# Reading a nanobody interface with an L7Ae-family protein, mutant by mutant

The starting design was a 126-residue nanobody that set all three of its binding loops against a ribosomal protein of the L7Ae/L30e/S12e/Gadd45 family from Bacillota. All structures and binding effects described here were computed, not measured.

Target sequence: MSEKALSLLGMARRAGKLSMQEEANLSAIRSGRAKLLILAEDAGAATAKKYIDKCTYYRVPYVRVEDKTELGMALGTSPRSAVAVLDDGFANRLKELFLS

Starting nanobody: QVQLVESGGGLVQPGGSLRLSCAASGFTYHRYVVQPMGWFRQAPGQGLEAVAAITSIDRITYYADSVKGRFTISRDNSKNTLYLQMNSLRAEDTAVYYCAAMRFIPSTYAEDFDYWGQGTLVTVSS

A model of the two together, with the target as the first chain:
Amino acid sequence: MSEKALSLLGMARRAGKLSMQEEANLSAIRSGRAKLLILAEDAGAATAKKYIDKCTYYRVPYVRVEDKTELGMALGTSPRSAVAVLDDGFANRLKELFLS
Amino acid sequence: QVQLVESGGGLVQPGGSLRLSCAASGFTYHRYVVQPMGWFRQAPGQGLEAVAAITSIDRITYYADSVKGRFTISRDNSKNTLYLQMNSLRAEDTAVYYCAAMRFIPSTYAEDFDYWGQGTLVTVSS
Repeated sequence: MSEKALSLLGMARRAGKLSMQEEANLSAIRSGRAKLLILAEDAGAATAKKYIDKCTYYRVPYVRVEDKTELGMALGTSPRSAVAVLDDGFANRLKELFLS
Repeated sequence: QVQLVESGGGLVQPGGSLRLSCAASGFTYHRYVVQPMGWFRQAPGQGLEAVAAITSIDRITYYADSVKGRFTISRDNSKNTLYLQMNSLRAEDTAVYYCAAMRFIPSTYAEDFDYWGQGTLVTVSS
């Protein structure tokens, strides 16, 4: 994950625009509050399937990133399988960075 | 500019096989991004039907019930090319086949696809 994407993710957390817990993430997906789901490539198979199925059903964009540890470090937390971005502005900017 | 160019259509007898290809340019593979590509078809006087789709990562596939077991979708991310292997063709498979692509959402709804090819005609007739 690029340094710009990691920095932007940290800014989104400080702005209160992230969800980092599984049940809250799934709720945000179902409700349309999740604008982008970030899912680690090394997430457990059952966890990954759950998120992908929900994002597909509720038509929430998602990306796969290298690992849980890097995602957690960017957020100042333990390793994270997934993070939901709750703001269109941050989500659109992150999508642009992942395409660069 | 994103461009999708289909090839491989033609006339084939019932029970025959065809392989469709879709070359994408300007729609490059991105390591982190889910980039669904799919095949849609339209028979004369009919609406657009999703045939098959596959994502760039996770390799999640979809097949319409009418083609399941007979058609196989695949992609080569390094060549940025989508394929559809069509076996055991029937007259009902006669249609213009369109390649389509999008980013981020694994969907089979045509309105979610941003980029479309011009189509290639498949005619299954004895």

Residues are numbered sequentially along each chain, without an antibody numbering scheme.

In the binder's first loop, CDR1, Tyr32 paired its backbone with that of target Arg64. Binder His30 and Val33 rested on the target helix carrying Leu99, and Arg31 formed salt bridges with target Glu41 and Glu66. From CDR2, Asp58 formed a salt bridge with target Arg64 and a hydrogen bond with target Tyr62. In CDR3, Phe104 paired its backbone with that of target Tyr62, while Asp112 met the positive charge of target Arg59.

Each mutant was made from the best design so far, the incumbent, and compared with it.

## Histidine 30 to tyrosine

For the binder carrying histidine 30 to tyrosine, predicted association with the target was strongly disfavored relative to the starting design. His30 had leaned on target Leu99 and hydrogen-bonded to its backbone. The mutant could not be placed reliably on the target, so its contacts were unknown. The larger ring may have been hard to accommodate in this version of the binder.

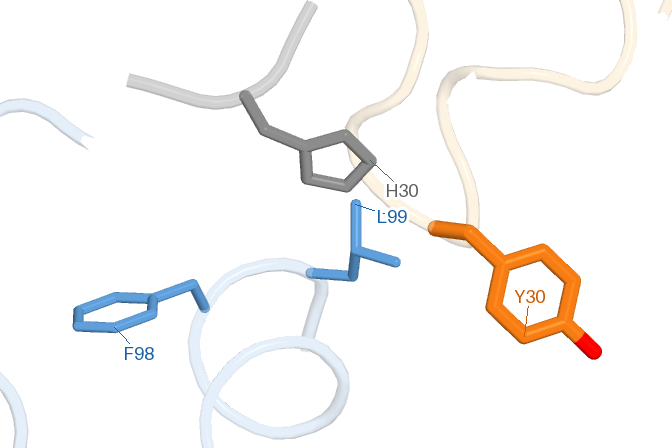
Histidine 30 to tyrosine, overlaid on the earlier pose, with the old side chain in gray, the new one in orange and target Phe98 and Leu99 in blue. Each close-up shows one of several predicted models, with close polar atoms joined by dashes; a bond that most other predictions lack is treated as absent in the text.

## Tyrosine 32 to phenylalanine

Changing tyrosine 32 to phenylalanine was predicted to leave the nanobody binding far less tightly. Tyr32 had nestled among target Met1, Arg64, Val65, Glu66 and Phe98, with hydrogen bonds to Glu66 and the Met1 backbone. Phenylalanine keeps the ring and lacks only the hydroxyl, yet no dependable binding arrangement emerged. That suggested the hydroxyl helped anchor CDR1, and tyrosine stayed.

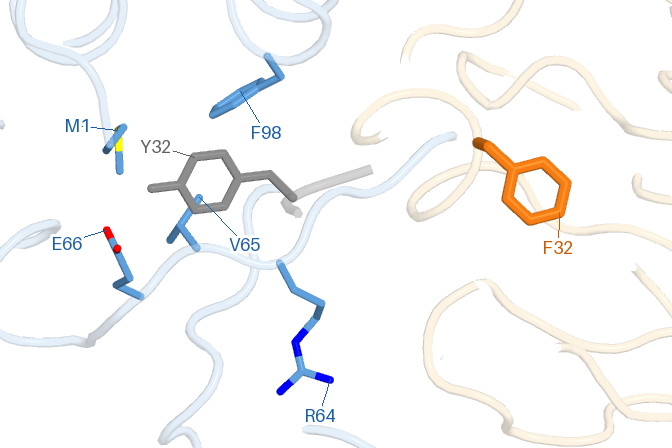
Tyrosine 32 to phenylalanine, overlaid on the earlier pose beside target Met1, Arg64, Val65, Glu66 and Phe98.

## Proline 36 to isoleucine

The proline 36 to isoleucine mutant bound the target about equally well, by prediction. Neither residue at this CDR1 position kept in touch with the target. Elsewhere, binder His30 lost its hydrogen bond to the target's Leu99 backbone and binder Arg103 slipped off the same leucine, apparently at little net cost. The starting design remained the incumbent.

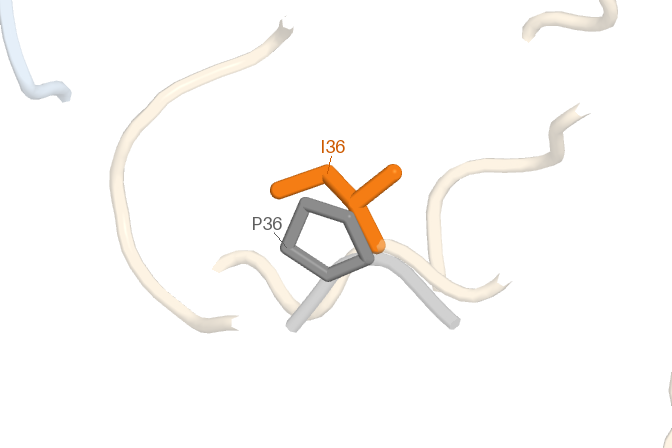
Proline 36 to isoleucine, with no target residue near enough to draw.

## Methionine 102 to glycine and alanine 110 to proline

With methionine 102 to glycine and alanine 110 to proline together, computed association was favored over the incumbent, and both substitutions were carried forward. Neither CDR3 position made lasting contact with the target, before or after.

Glycine permits backbone angles that other residues resist, and proline restricts them, so the pair may have helped the loop adopt a suitable shape. Consistent with that, binder Tyr109 and Glu111 both engaged target Arg59 in the new incumbent. Neither substitution was tested alone, so the credit belonged to the pair.

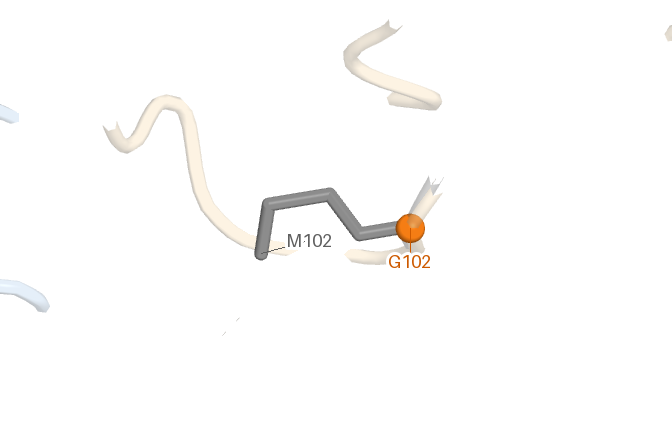
Methionine 102 to glycine, with no target residue within drawing distance.

## Tyrosine 109 to arginine

Changing tyrosine 109 to arginine was expected to loosen binding, and the incumbent stood. Both side chains lay against target Arg59, but arginine brought a positive charge close to another. The salt bridge from binder Glu111 to Arg59 disappeared, as did the hydrogen bond from binder Asp58 to target Tyr62. Charge repulsion was a plausible cause.

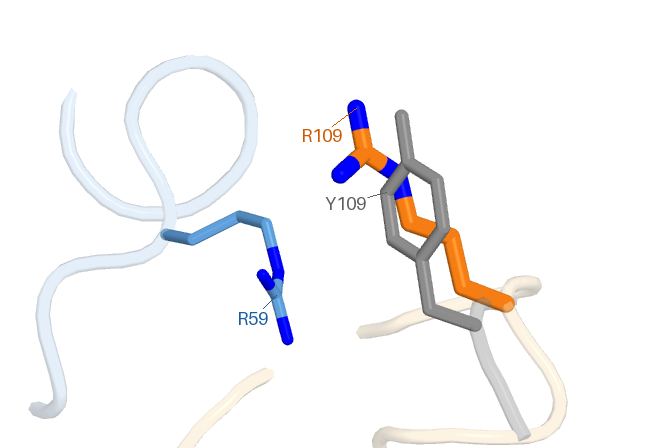
Tyrosine 109 to arginine beside target Arg59.

## Histidine 30 to tyrosine, with Gly102 and Pro110 in place

The histidine 30 to tyrosine mutant was predicted to bind better this time, and it became the incumbent. Both histidine and tyrosine rested against target Leu99, so the contacts alone did not explain the gain.

In this background, however, His30 already lacked its hydrogen bond to the Leu99 backbone. Tyrosine may therefore have offered a broader surface with no bond to sacrifice. Whatever the mechanism, changes in CDR3 had reversed the verdict on a substitution in CDR1.

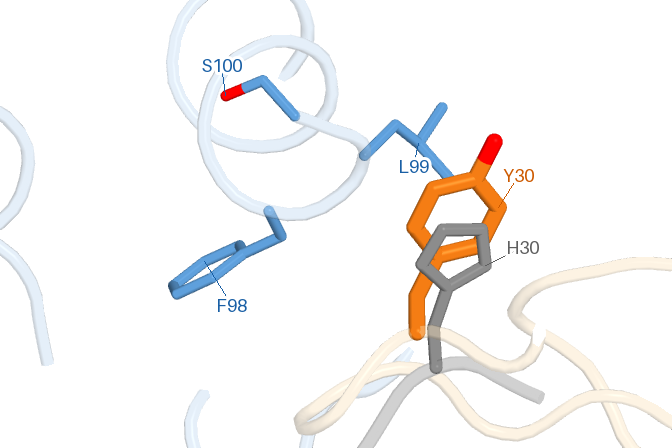
Histidine 30 to tyrosine beside target Phe98, Leu99 and Ser100.

## Tyrosine 30 to methionine and tyrosine 32 to tryptophan

For the binder carrying tyrosine 30 to methionine and tyrosine 32 to tryptophan, modelled association was heavily disfavored relative to the incumbent. The complex was too uncertain to read contacts from. Methionine removed the ring beside target Leu99, while tryptophan brought extra bulk and no hydroxyl to the site near target Met1 and Glu66. Either could have been responsible, and neither was kept.

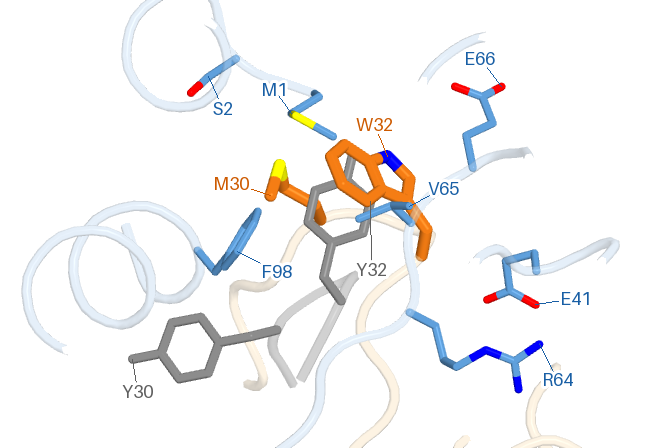
Tyrosine 32 to tryptophan and tyrosine 30 to methionine, with target residues including Met1, Arg64, Glu66 and Phe98.

## Tyrosine 32 to glutamine and tyrosine 109 to valine

Together, tyrosine 32 to glutamine and tyrosine 109 to valine left predicted binding much weaker, with no trustworthy placement on the target. Glutamine can form hydrogen bonds but lacks the flat ring that Tyr32 had fitted among target Met1, Val65 and Phe98. Valine might have been too short to reach target Arg59 as Tyr109 had. The effects could not be separated, and both tyrosines stayed.

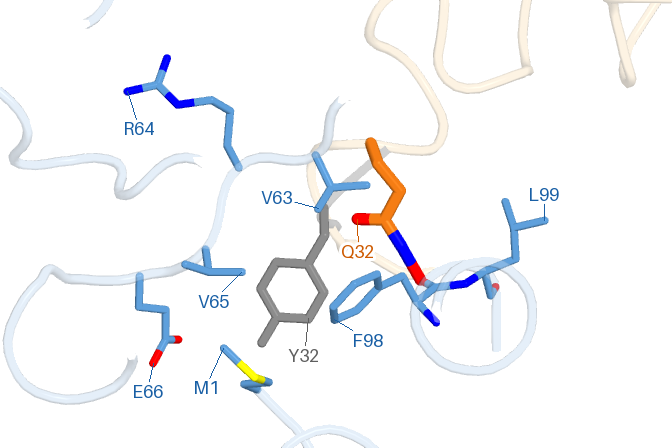
Tyrosine 32 to glutamine among target residues including Met1, Arg64, Val65, Glu66 and Phe98.

## Aspartate 58 to serine and phenylalanine 104 to proline

The mutant combining aspartate 58 to serine with phenylalanine 104 to proline bound far worse in the calculations and was dropped. Asp58 had touched target Ile52 and formed a salt bridge with target Arg64. Phe104 had lain against target Pro61, Val63, Lys95 and Leu99.

The new contacts were unresolved, but both substitutions were plausible culprits. Serine has no charge to offer arginine. Proline lacks both the aromatic ring and the backbone NH, which could have disrupted pairing with target Tyr62.

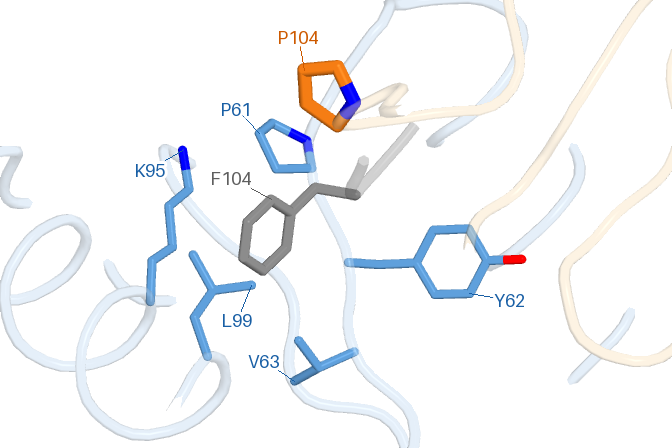
Phenylalanine 104 to proline, overlaid on the earlier pose beside target Pro61, Tyr62, Val63, Lys95 and Leu99.

## Threonine 61 to isoleucine

With threonine 61 to isoleucine, predicted association was on par with the incumbent. This CDR2 position had no persistent target contact with either side chain, which may explain its tolerance. Binder Val33 lost touch with target Leu99 without an evident penalty. The substitution was not carried forward.

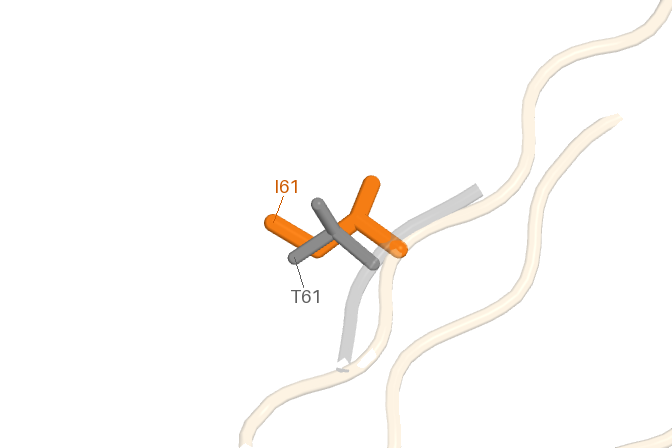
Threonine 61 to isoleucine, with no target residue close enough to appear.

## Proline 106 to threonine and tyrosine 109 to glutamate

Changing proline 106 to threonine and tyrosine 109 to glutamate was predicted to leave the nanobody binding far less tightly. Pro106 had rested on target Tyr62, and Tyr109 on target Arg59. Glutamate might seem a natural partner for arginine, but no reliable complex emerged to show such a pairing. Losing proline's rigidity, tyrosine's broad face or both may have outweighed any attraction. The incumbent held.

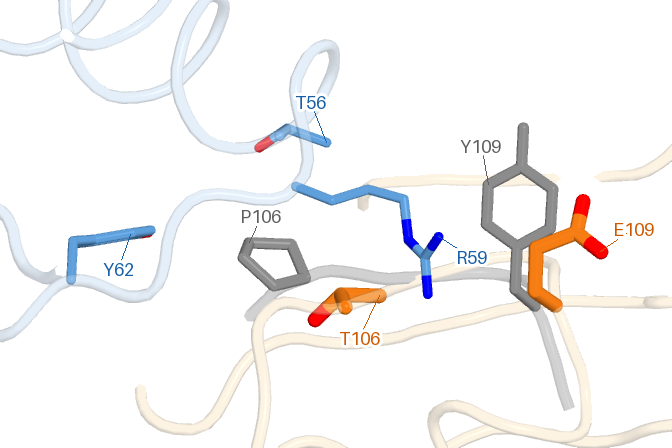
Proline 106 to threonine and tyrosine 109 to glutamate, overlaid on the earlier pose near target Thr56, Arg59 and Tyr62.

## Tyrosine 30 to alanine and tyrosine 32 to isoleucine

The mutant with tyrosine 30 to alanine and tyrosine 32 to isoleucine was computed to bind much worse and was discarded. Its position on the target was uncertain. Alanine offered little surface for target Leu99, and isoleucine had neither ring nor hydroxyl for the site around target Met1. The result fitted a need for Tyr32 without isolating it.

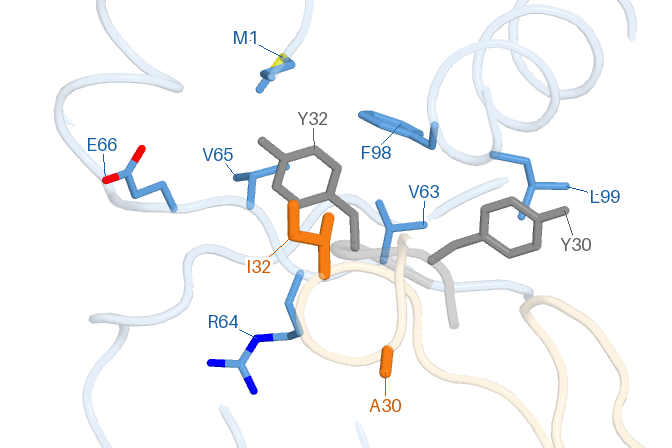
Tyrosine 32 to isoleucine and tyrosine 30 to alanine, with target residues including Met1, Arg64, Glu66, Phe98 and Leu99.

## Valine 34 to leucine

For the binder carrying valine 34 to leucine, predicted association was strongly disfavored, so valine stayed. Both residues sat against target Tyr62, and the contacts did not account for so large a drop. Leucine is longer and branches farther from the backbone, so it may have fitted this part of CDR1 poorly despite its similar chemistry.

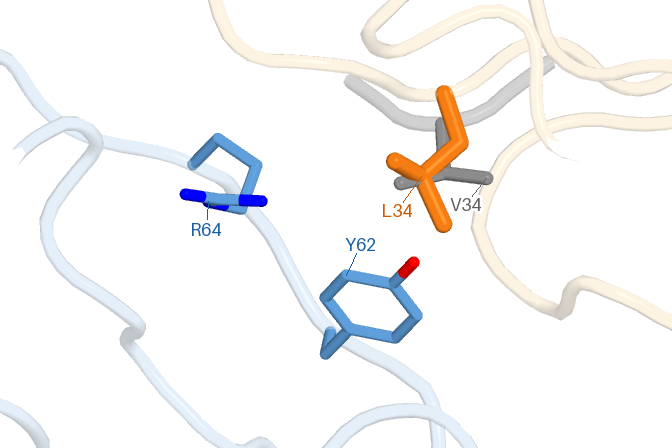
Valine 34 to leucine beside target Tyr62 and Arg64.

## Glycine 102 to leucine and tyrosine 109 to glycine

Glycine 102 to leucine with tyrosine 109 to glycine left modelled binding far weaker, and neither was retained. No convincing bound arrangement was found. Leucine restored bulk at a position that had not engaged the target, possibly disturbing the shape of CDR3. Glycine removed the side chain that had met target Arg59. Either or both could have mattered.

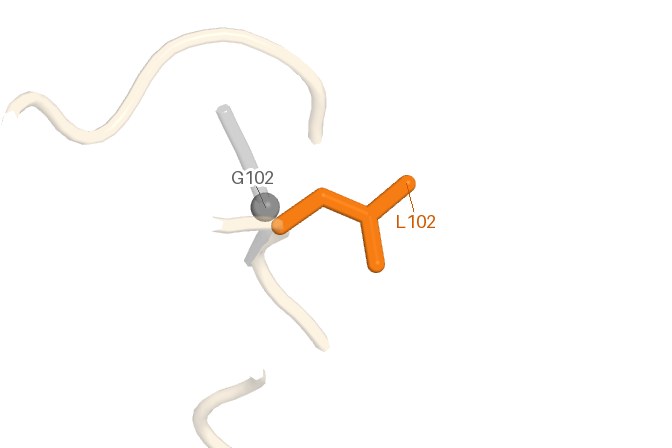
Glycine 102 to leucine, overlaid on the earlier pose, with no target residue near enough to show.

## Arginine 103 to tyrosine

The arginine 103 to tyrosine mutant bound better, by prediction, and became the incumbent. Both side chains touched target Leu99, but an uncharged aromatic ring plausibly suited that hydrophobic residue better. In CDR1, Tyr30 gained a hydrogen bond to the Leu99 backbone, while Tyr32 lost its bond to target Glu66. That particular bond therefore seemed dispensable here.

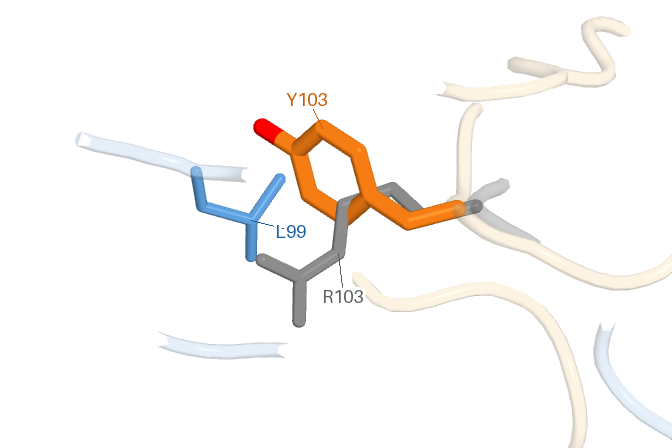
Arginine 103 to tyrosine beside target Leu99.

## Serine 107 to arginine

With serine 107 to arginine, computed association was strongly disfavored relative to the incumbent, which stood. Ser107 had only grazed target Arg59, whereas arginine pressed against target Thr56 and Arg59, bringing like charges together.

Binder Tyr32 regained its hydrogen bond to target Glu66, and binder Asp58 and Ile60 gained packing against target Arg64 and Tyr62, respectively. Repulsion probably outweighed these additions, echoing the result with arginine at position 109.

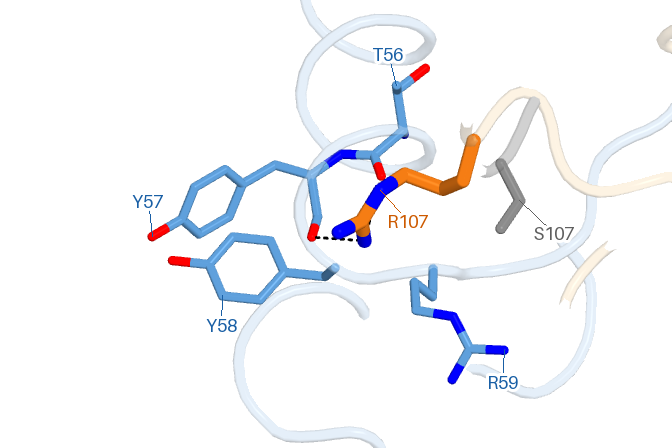
Serine 107 to arginine beside target Thr56, Tyr57, Tyr58 and Arg59.

## The resulting design

The best design carried histidine 30 to tyrosine, methionine 102 to glycine, arginine 103 to tyrosine and alanine 110 to proline. It was predicted to bind far better than the starting nanobody, and its interface was modelled with confidence.

Final nanobody: QVQLVESGGGLVQPGGSLRLSCAASGFTYYRYVVQPMGWFRQAPGQGLEAVAAITSIDRITYYADSVKGRFTISRDNSKNTLYLQMNSLRAEDTAVYYCAAGYFIPSTYPEDFDYWGQGTLVTVSS

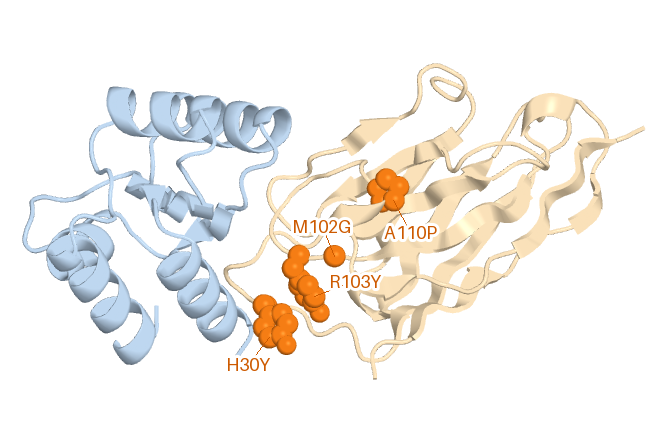
The whole final complex, with the target in pale blue, the binder in pale orange and side chains that differ from the start as orange spheres.

## What this target wants from a binder

The predictions favored a binder that paired with the backbone of the target's Tyr62 to Val65 strand through Tyr32 and Phe104, with their rings packed alongside. Every mutant lacking Tyr32 fared far worse, even with phenylalanine in its place. The case for Phe104 rested on its contacts and a double mutant. Against target Tyr62, compact Val34 was preferred to leucine, and Pro106 added packing.

Around target Leu99, the predictions favored tyrosines at binder positions 30 and 103, although Tyr30 helped only once Gly102 and Pro110 were present in CDR3.

The favored design also matched the target's charges: binder Arg31 faced Glu41 and Glu66, binder Asp58 faced Arg64, and binder Glu111 and Asp112 joined Tyr109 around Arg59. The predictions argued against replacing Tyr32, lengthening Val34 or placing a positive side chain beside target Arg59, even when it brought extra contacts.